A loop phenylalanine, set among methionines and other nonpolar residues, is the most distinctive feature of this site on a YopX protein domain-containing protein from Lachnospiraceae. The binder is a nanobody, and each chain is numbered sequentially, without an antibody scheme. All structures and outcomes here are model predictions rather than experimental results.

Target sequence: MKKIVITRKKKFAGAMMPYWIVYQKTKAEFMSEFGLEGDVCNMSEAGFPIARLDVEELDRIGTRIMNGQTIELELADDISGLFVSTMDGYLSNEINADEYISSEKTVVINTKGGFKDLSHPVIE

Starting nanobody: QVQLVESGGGLVQAGASLRLSCAASGSVPASVPSMNGWYRQAPGKQRELVAAILSEDDETNYADSVKGRFTISRDRAKNMVYLQMNSLKPEDTAVYYCNFSYLEDLKLYSSWGQGTQVTVSS

Co-folded model of the target and the binder:
């Protein structure tokens, strides 16, 4: 088991919404299983409601993080990929957790978008 | 169920100030993410968010068109939310609505006031 520290920046955009840190599946596996496509899923095409992802499945494959929260996450030694999903299928970039652990860096989740724009999680 | 009642609208000349008030009553779930917002709708336009304040820490955000002129605030003891509108422009003419939104069990609930008219003459 290895430990990584993750913080979700406190931001007004998306402030009331949970994010899921997903690590039990790679981003590619996740997108395939949920029928999601594109480099930035649904960002430019979000004019229609995206099918709500199964929150119980998100809880099984990941961990919730709320606005402004810092958590310590325990990962199995063979897990290296991490990304963030919302329940509406907005996805962050995927990072290599081992790089953060080896450099003793905190993973920082930010939110792109603003008052009028769609909120989108991003790992810095 | 939260009930919201706006007041303080009216007809003013450009450059004037107005203060809108929103009185909240009813029951609100404790310890849930929530926020108050002021929206406006001008004739022929979609309703837009003007200002918002988070219940947890009173952090605020504003539409670019009103930054520096409008201020959202609240009085927790009185269950009041305010919108101070300074340096009013004819473009600010709209019906202004108070909103309260909260997230409970991953569902978003909203309550709206009836609206108060603000008219800014040139």
């Amino acid at each position: 088991m290895k430990k990584i520290v993750i913080t979700r920046k406190k931001k007004f955009a998306g402030a009331m919404m949970p994010y899921w840190i997903v690590y039990q599946k790679t981003k590619a596996e996740f997108m395939s299983e949920f029928g999601l496509e594109g480099d930035v899923c649904n960002m430019s095409e979000a004019g229609f409601p995206i099918a709500r992802l199964d929150v119980e499945e998100l809880d099984r494959i990941g961990t919730r993080i709320m606005n402004g929260q810092t958590i310590e996450l325990e990962l199995a030694d063979d897990i290296s990929g991490l990304f963030v999903s919302t329940m509406d299928g907005y996805l962050s970039n995927e990072i290599n957790a081992d790089e953060y652990i080896s450099s003793e860096k905190t993973v920082v989740i930010n939110t792109k978008g603003g008052f009028k724009d769609l909120s989108h999680p991003v790992i810095e | 169920q939260v009930q919201l009642v706006e007041s303080g609208g009216g007809l003013v000349q450009a450059g004037a100030s107005l203060r809108l008030s929103c009185a909240a009553s009813g029951s609100v779930p404790a310890s849930v993410p929530s926020m108050n917002g002021w929206y406006r709708q001008a004739p022929g336009k979609q309703r837009e968010l003007v200002a918002a304040i988070l219940s947890e820490d009173d952090e605020t955000n504003y539409a670019d068109s009103v930054k520096g002129r409008f201020t959202i605030s609240r009085d927790r003891a009185k269950n009041m939310v305010y919108l101070q509108m300074n340096s009013l422009k004819p473009e600010d003419t709209a019906v202004y609505y108070c909103n309260f939104s909260y997230l409970e069990d991953l569902k978003l609930y909203s309550s709206w006031g009836q609206g108060t008219q603000v008219t800014v003459s040139s």

Initially, target Phe12 lies against binder Met35 in CDR1 and Ala52, Leu54 and Asn61 in CDR2, while CDR3 reaches target Met17, Pro18 and Val55. Each variant is built on and compared with the template, the best nanobody so far.

## Variant 1

Leu54Gln/Leu106Ala gives a large predicted loss. In the template, Leu54 covers target Phe12 and Ala15, and Leu106 in CDR3 meets target Pro18 and Val55. The variant has no reliable placement. Making one leucine polar and shortening the other probably weakens nonpolar packing, though their effects cannot be separated.

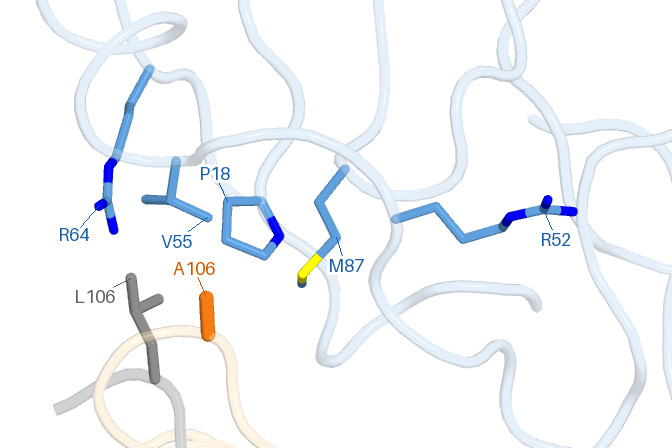
Leu106Ala near target Pro18, Val55 and Met87, with the old side chain gray, the new one orange and target residues blue. Dashes in these pictures mark polar contacts in a single prediction; a bond that most other predictions lack is treated as absent in the text.

## Variant 2

Pro33Lys is less likely to bind, by the model. The CDR1 proline rests on target Met16, whereas the lysine variant cannot be positioned with confidence. A flexible, charged side chain may be a poor replacement for a compact ring beside methionine.

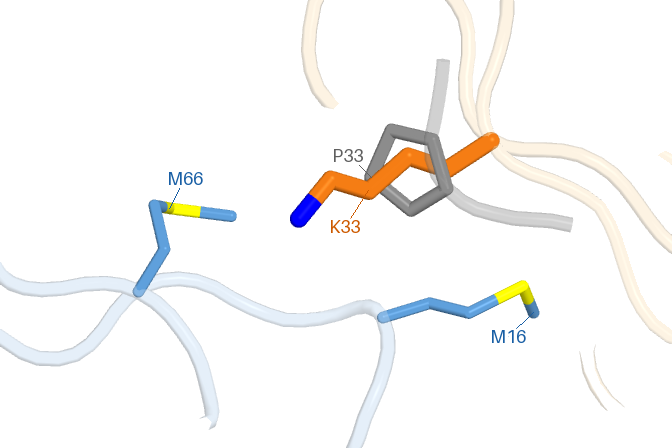
Pro33Lys with target Met16 and Met66.

## Variant 3

With Pro33Lys/Ala52Gly, predicted binding is reduced. The original residues touch target Met16 and Phe12, respectively, and the new arrangement is uncertain. Pro33Lys alone gives a similar loss, so this says little about the glycine.

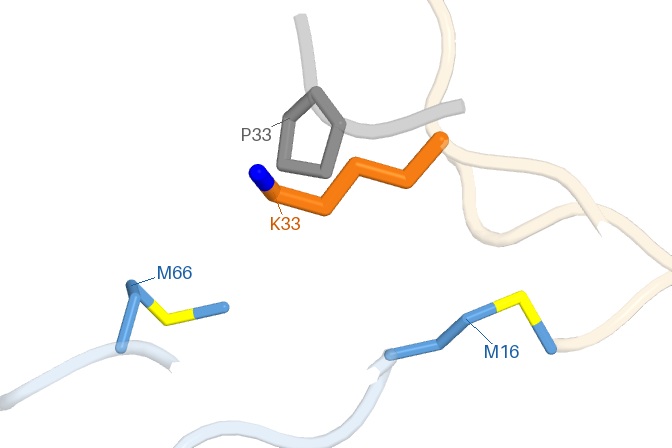
The Pro33Lys substitution beside target Met16 and Met66.

## Variant 4

Asp57Val/Glu59Pro is strongly disfavored by the calculation. In CDR2, Asp57 forms a salt bridge with target Lys10, and Glu59 grazes target Lys10 and Phe12. No dependable complex emerges afterward. Valine cannot pair with a charge and proline restricts the backbone, so either could contribute.

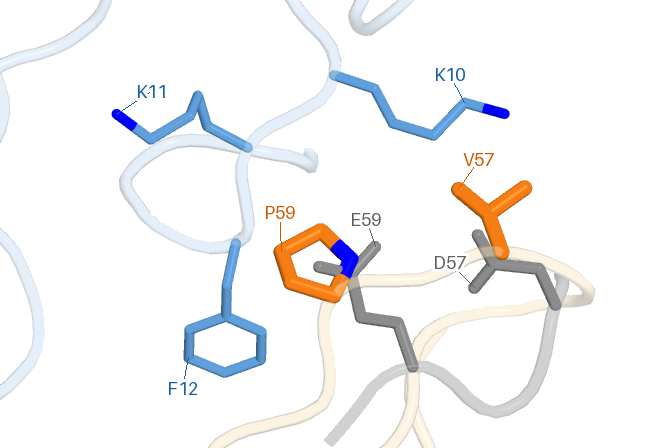
Asp57Val/Glu59Pro with target Lys10, Lys11 and Phe12.

## Variant 5

For Ala52Gly/Thr60Ala, predicted affinity falls. Ala52 sits against target Phe12, which glycine scarcely reaches, and the faint contact of Thr60 with that residue disappears. The alanine methyl may help seat the aromatic ring, although neither CDR2 substitution is tested alone.

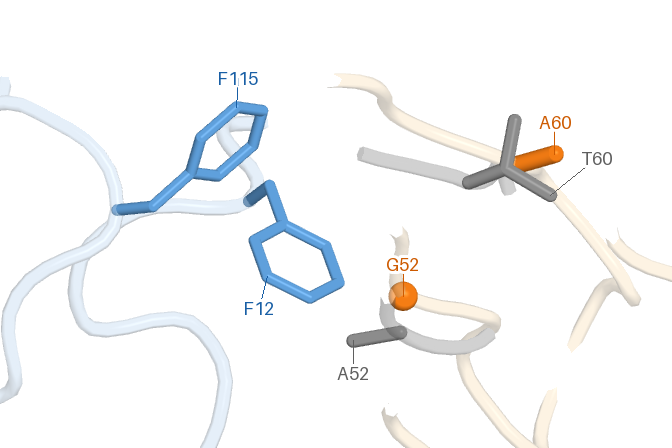
Ala52Gly/Thr60Ala with target Phe12 and Phe115.

## Variant 6

Pro33Leu/Asp57Arg is much less likely to bind, by the model. It replaces the partners of target Met16 and Lys10, and the resulting geometry is unresolved. Arginine plausibly repels the lysine that aspartate attracts, while losing proline may loosen CDR1.

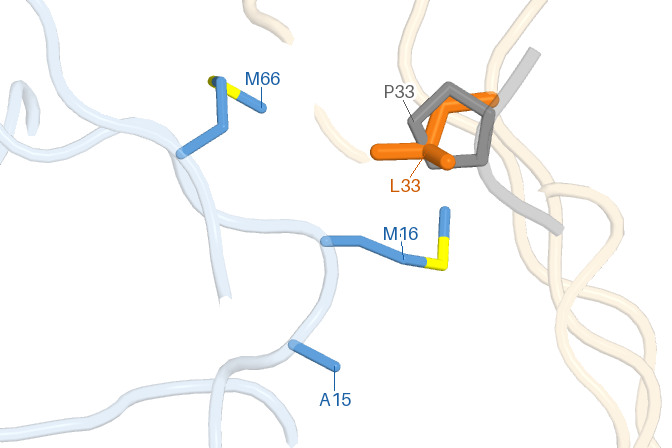
Pro33Leu with target Ala15, Met16 and Met66.

## Variant 7

Pro33Glu/Asn61Asp sharply reduces predicted binding. Pro33 contacts target Met16, and Asn61 lies against target Phe12 and Phe115; the variant has no trustworthy placement. Both substitutions introduce negative charge beside nonpolar groups, where shedding water is probably costly.

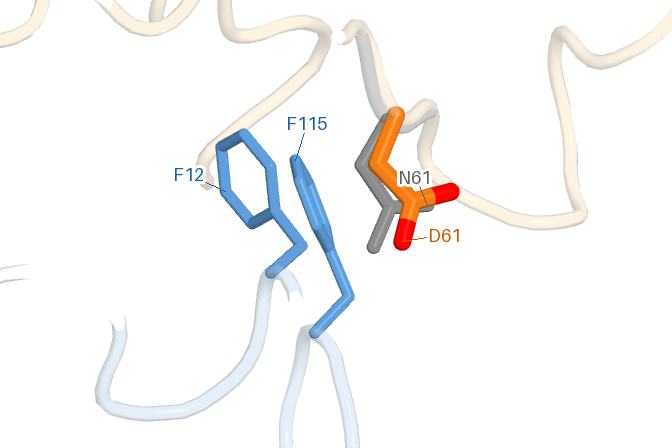
Asn61Asp laid onto the template's pose, with target Phe12 and Phe115.

## Variant 8

Leu103Tyr gives a predicted gain and becomes the template. In CDR3, leucine touches target Met17, whereas tyrosine reaches target Met16, Phe48, Pro49 and Met87 and hydrogen-bonds to the Pro49 backbone. Binder Met35 also gains target Phe48, and binder Tyr39 meets target Ala46, hydrogen-bonding to its backbone. A broad ring with a polar tip appears to suit this nonpolar patch with an accessible backbone.

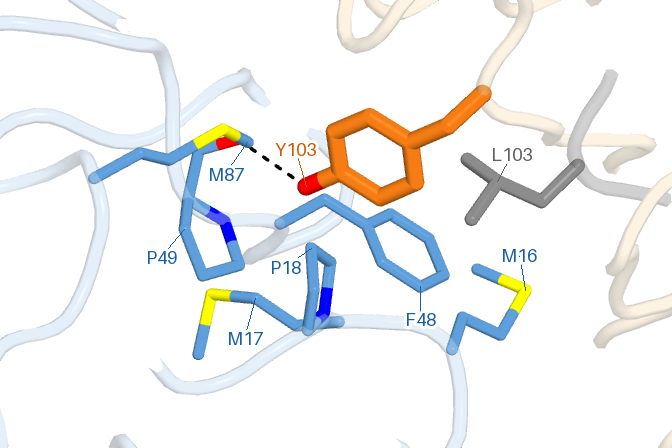
Leu103Tyr with target Met16, Met17, Phe48, Pro49 and Met87.

## Variant 9

Glu59Asp leaves predicted binding essentially unchanged and is not kept. Either acid lies against target Phe12, suggesting that the extra length matters little. A salt bridge appears between binder Glu48 and target Lys116 without evident benefit.

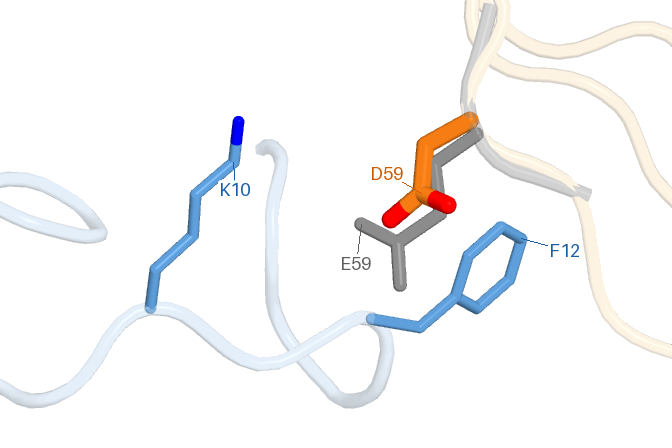
Glu59Asp with target Lys10 and Phe12.

## Variant 10

With Ser110Asn, predicted affinity falls steeply. This CDR3 serine only brushes target Ala46, yet the asparagine variant cannot be placed reliably. So slight a contact does not explain the loss.

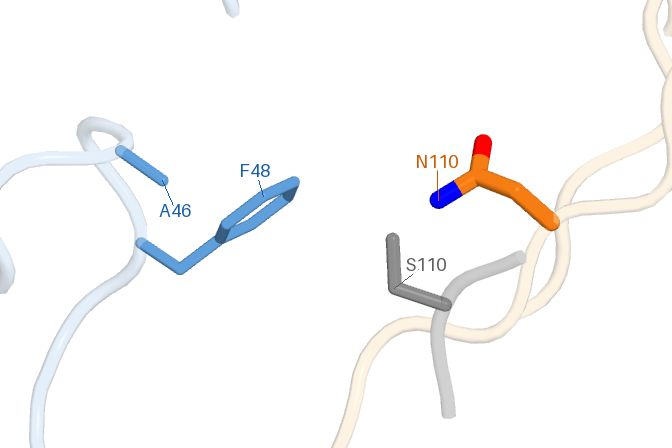
Ser110Asn with target Ala46 and Phe48.

## Variant 11

The calculation disfavors Ser34Ala/Tyr103Met. Binder position 34 stays marginal to target Met16. Met103 contacts target Met16 and Met17 but gives up Phe48, Pro49, Met87 and the backbone hydrogen bond. Binder Met35 and Tyr39 lose target Phe48 and Ala46, respectively, although binder Leu106 picks up Met87. Removing tyrosine is the likelier cause, but it is not isolated here.

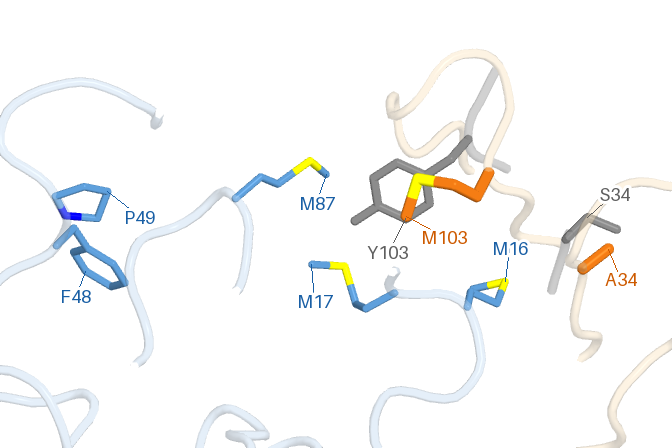
Ser34Ala/Tyr103Met with target Met16, Met17, Phe48, Pro49 and Met87.

## Variant 12

Ser101Pro/Ser110Asn improves predicted binding, and both substitutions enter the template. Pro101 rests on target Phe48 as serine does, while Asn110 skims target Ala46 and Phe48. Binder Leu108 gains target Ile50, but binder Tyr39 and Tyr103 lose their packing against Ala46 and Phe48, respectively. Since Ser110Asn alone is strongly disfavored, proline seems to change its context, perhaps by reshaping CDR3.

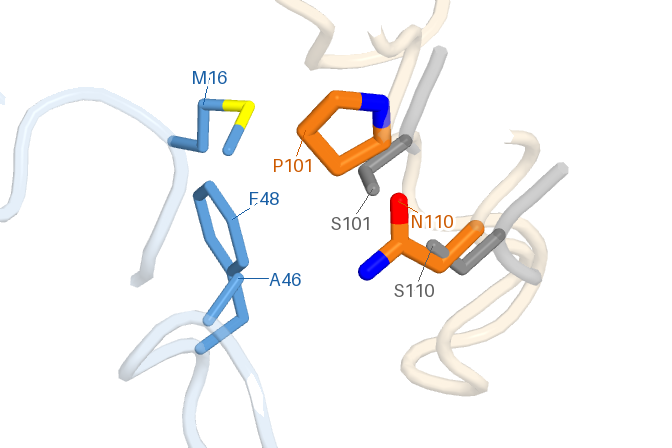
Ser101Pro/Ser110Asn with target Met16, Ala46 and Phe48.

## Variant 13

Leu54Tyr/Pro101Trp produces a large predicted loss. Leu54 fits against target Phe12 and Ala15, and Pro101 against target Phe48, but no convincing complex forms with the replacements. The bulkier aromatic rings may crowd either site.

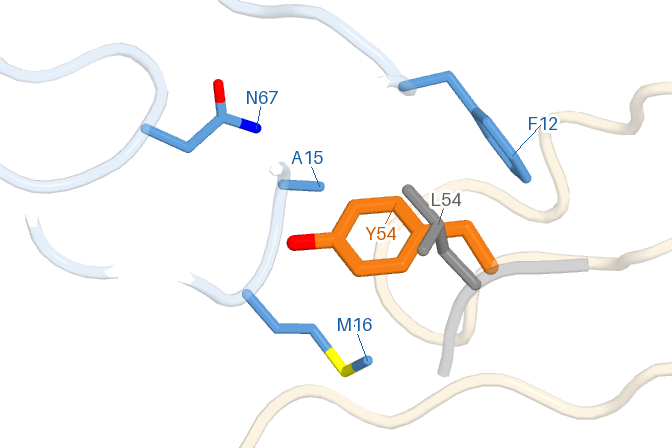
Leu54Tyr with target Phe12, Ala15, Met16 and Asn67.

## Variant 14

Leu54Gly makes the nanobody far less likely to bind, by the model. The side chain covering target Phe12 and Ala15 is gone, and the binding mode becomes uncertain. This single substitution suggests that leucine's nonpolar bulk matters, although glycine may also loosen CDR2.

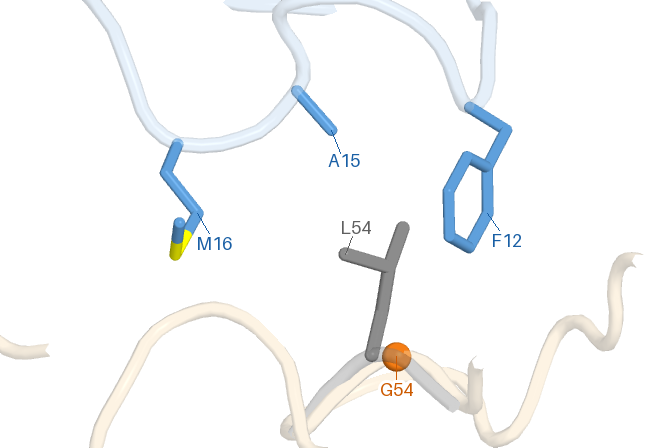
Leu54Gly laid onto the template's pose, with target Phe12, Ala15 and Met16.

## Variant 15

Glu59Asp, now on the template carrying Pro101 and Asn110, is about neutral in the calculation. Glutamate leans on target Phe12, while the shorter aspartate hardly reaches it, so this contact seems to contribute little. The template keeps Glu59.

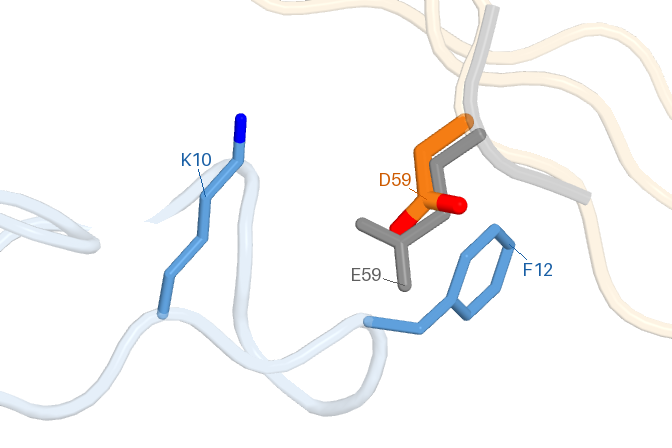
Glu59Asp beside target Lys10 and Phe12.

## Variant 16

With Ala30Ser/Glu104Leu, predicted affinity rises, and both substitutions are carried forward. Neither position 30 in CDR1 nor 104 in CDR3 touches the target consistently, before or after. The contacts do not explain the gain, and neither substitution can be credited alone.

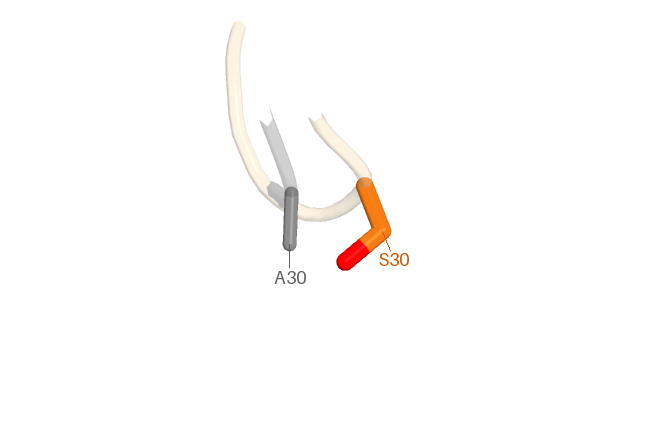
Ala30Ser, with no target residue near enough to draw.

## Variant 17

Pro33Val/Tyr103Ser is heavily disfavored by the calculation. In the template, Pro33 meets target Met16, while Tyr103 spans target Met16, Met17, Pro49 and Met87 and hydrogen-bonds to the Pro49 backbone. The variant's placement is unresolved. Serine is probably too short to stand in for tyrosine despite its hydroxyl, and losing proline may add to the cost.

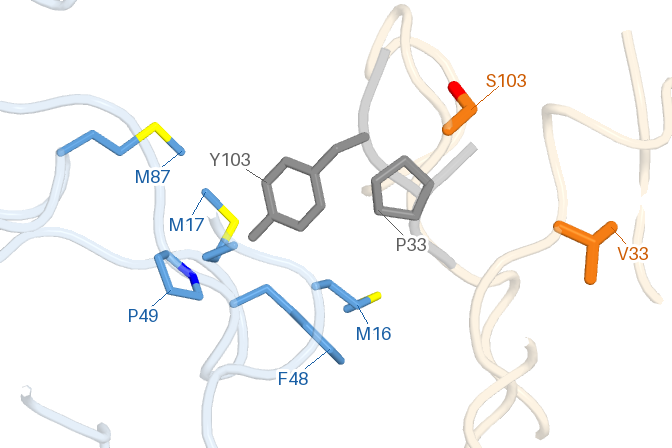
Pro33Val/Tyr103Ser laid onto the template's pose, with target Met16, Met17, Phe48, Pro49 and Met87.

## Variant 18

The reversion Tyr103Leu greatly reduces predicted binding. Leucine touches target Met17 and Pro18, giving up Met16, Pro49, Met87 and the hydrogen bond. Binder Met35 loses target Phe48, and binder Leu106 loses target Pro18 and Trp20. A new salt bridge from binder Glu59 to target Lys10 and contact between binder Pro101 and target Met16 do not compensate. Tyrosine thus appears to support packing beyond its own position.

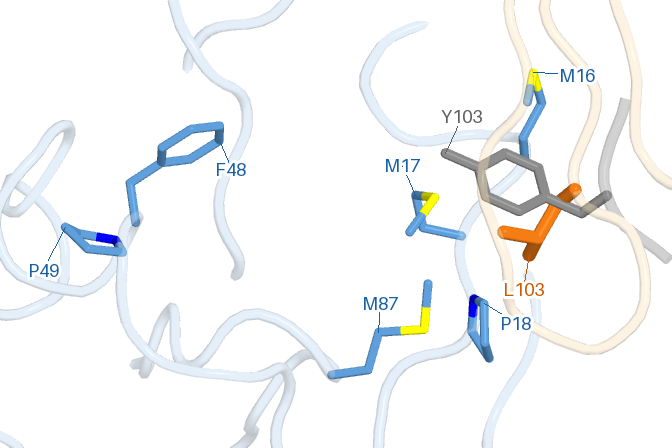
Tyr103Leu with target Met16, Met17, Pro18, Phe48, Pro49 and Met87.

## The resulting design

The best design carries Ala30Ser/Ser101Pro/Leu103Tyr/Glu104Leu/Ser110Asn, from variants 8, 12 and 16. By the model, it is far more likely to bind than the starting nanobody, and its interface is predicted with moderate confidence.

Final sequence: QVQLVESGGGLVQAGASLRLSCAASGSVPSSVPSMNGWYRQAPGKQRELVAAILSEDDETNYADSVKGRFTISRDRAKNMVYLQMNSLKPEDTAVYYCNFPYYLDLKLYNSWGQGTQVTVSS

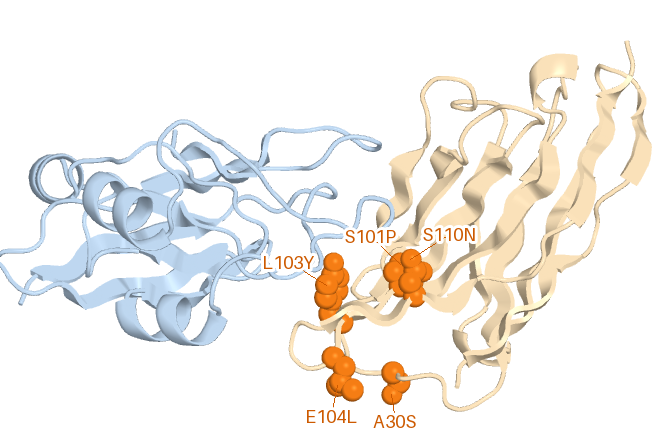
The whole final complex, with the target pale blue, the binder pale orange and side chains that differ from the start as orange spheres.

## What the target wants from a binder

The predictions favor a largely nonpolar interface with a few well-placed polar groups. The clearest preference is tyrosine at binder position 103, covering target Met16, Met17, Pro49 and Met87 and hydrogen-bonding to the backbone. Around target Phe12, they favor a medium aliphatic side chain at binder position 54 and, on evidence from paired substitutions only, a small Ala52, a neutral Asn61 and an acidic Asp57 facing target Lys10.

Compact prolines at binder positions 33 and 101 meet target Met16 and Phe48, respectively. Binder Met35, Leu49, Leu106 and Leu108 extend the nonpolar surface, though none is tested alone. Ser30 and Leu104 are favored as a pair, Asn110 only alongside Pro101, and position 59 accepts either acid.

The calculations argue against charge at binder positions 33 and 61, removing or reversing the charge at 57, replacing Leu54 with a tiny, polar or bulky residue, and exchanging Tyr103 for a smaller, nonaromatic side chain.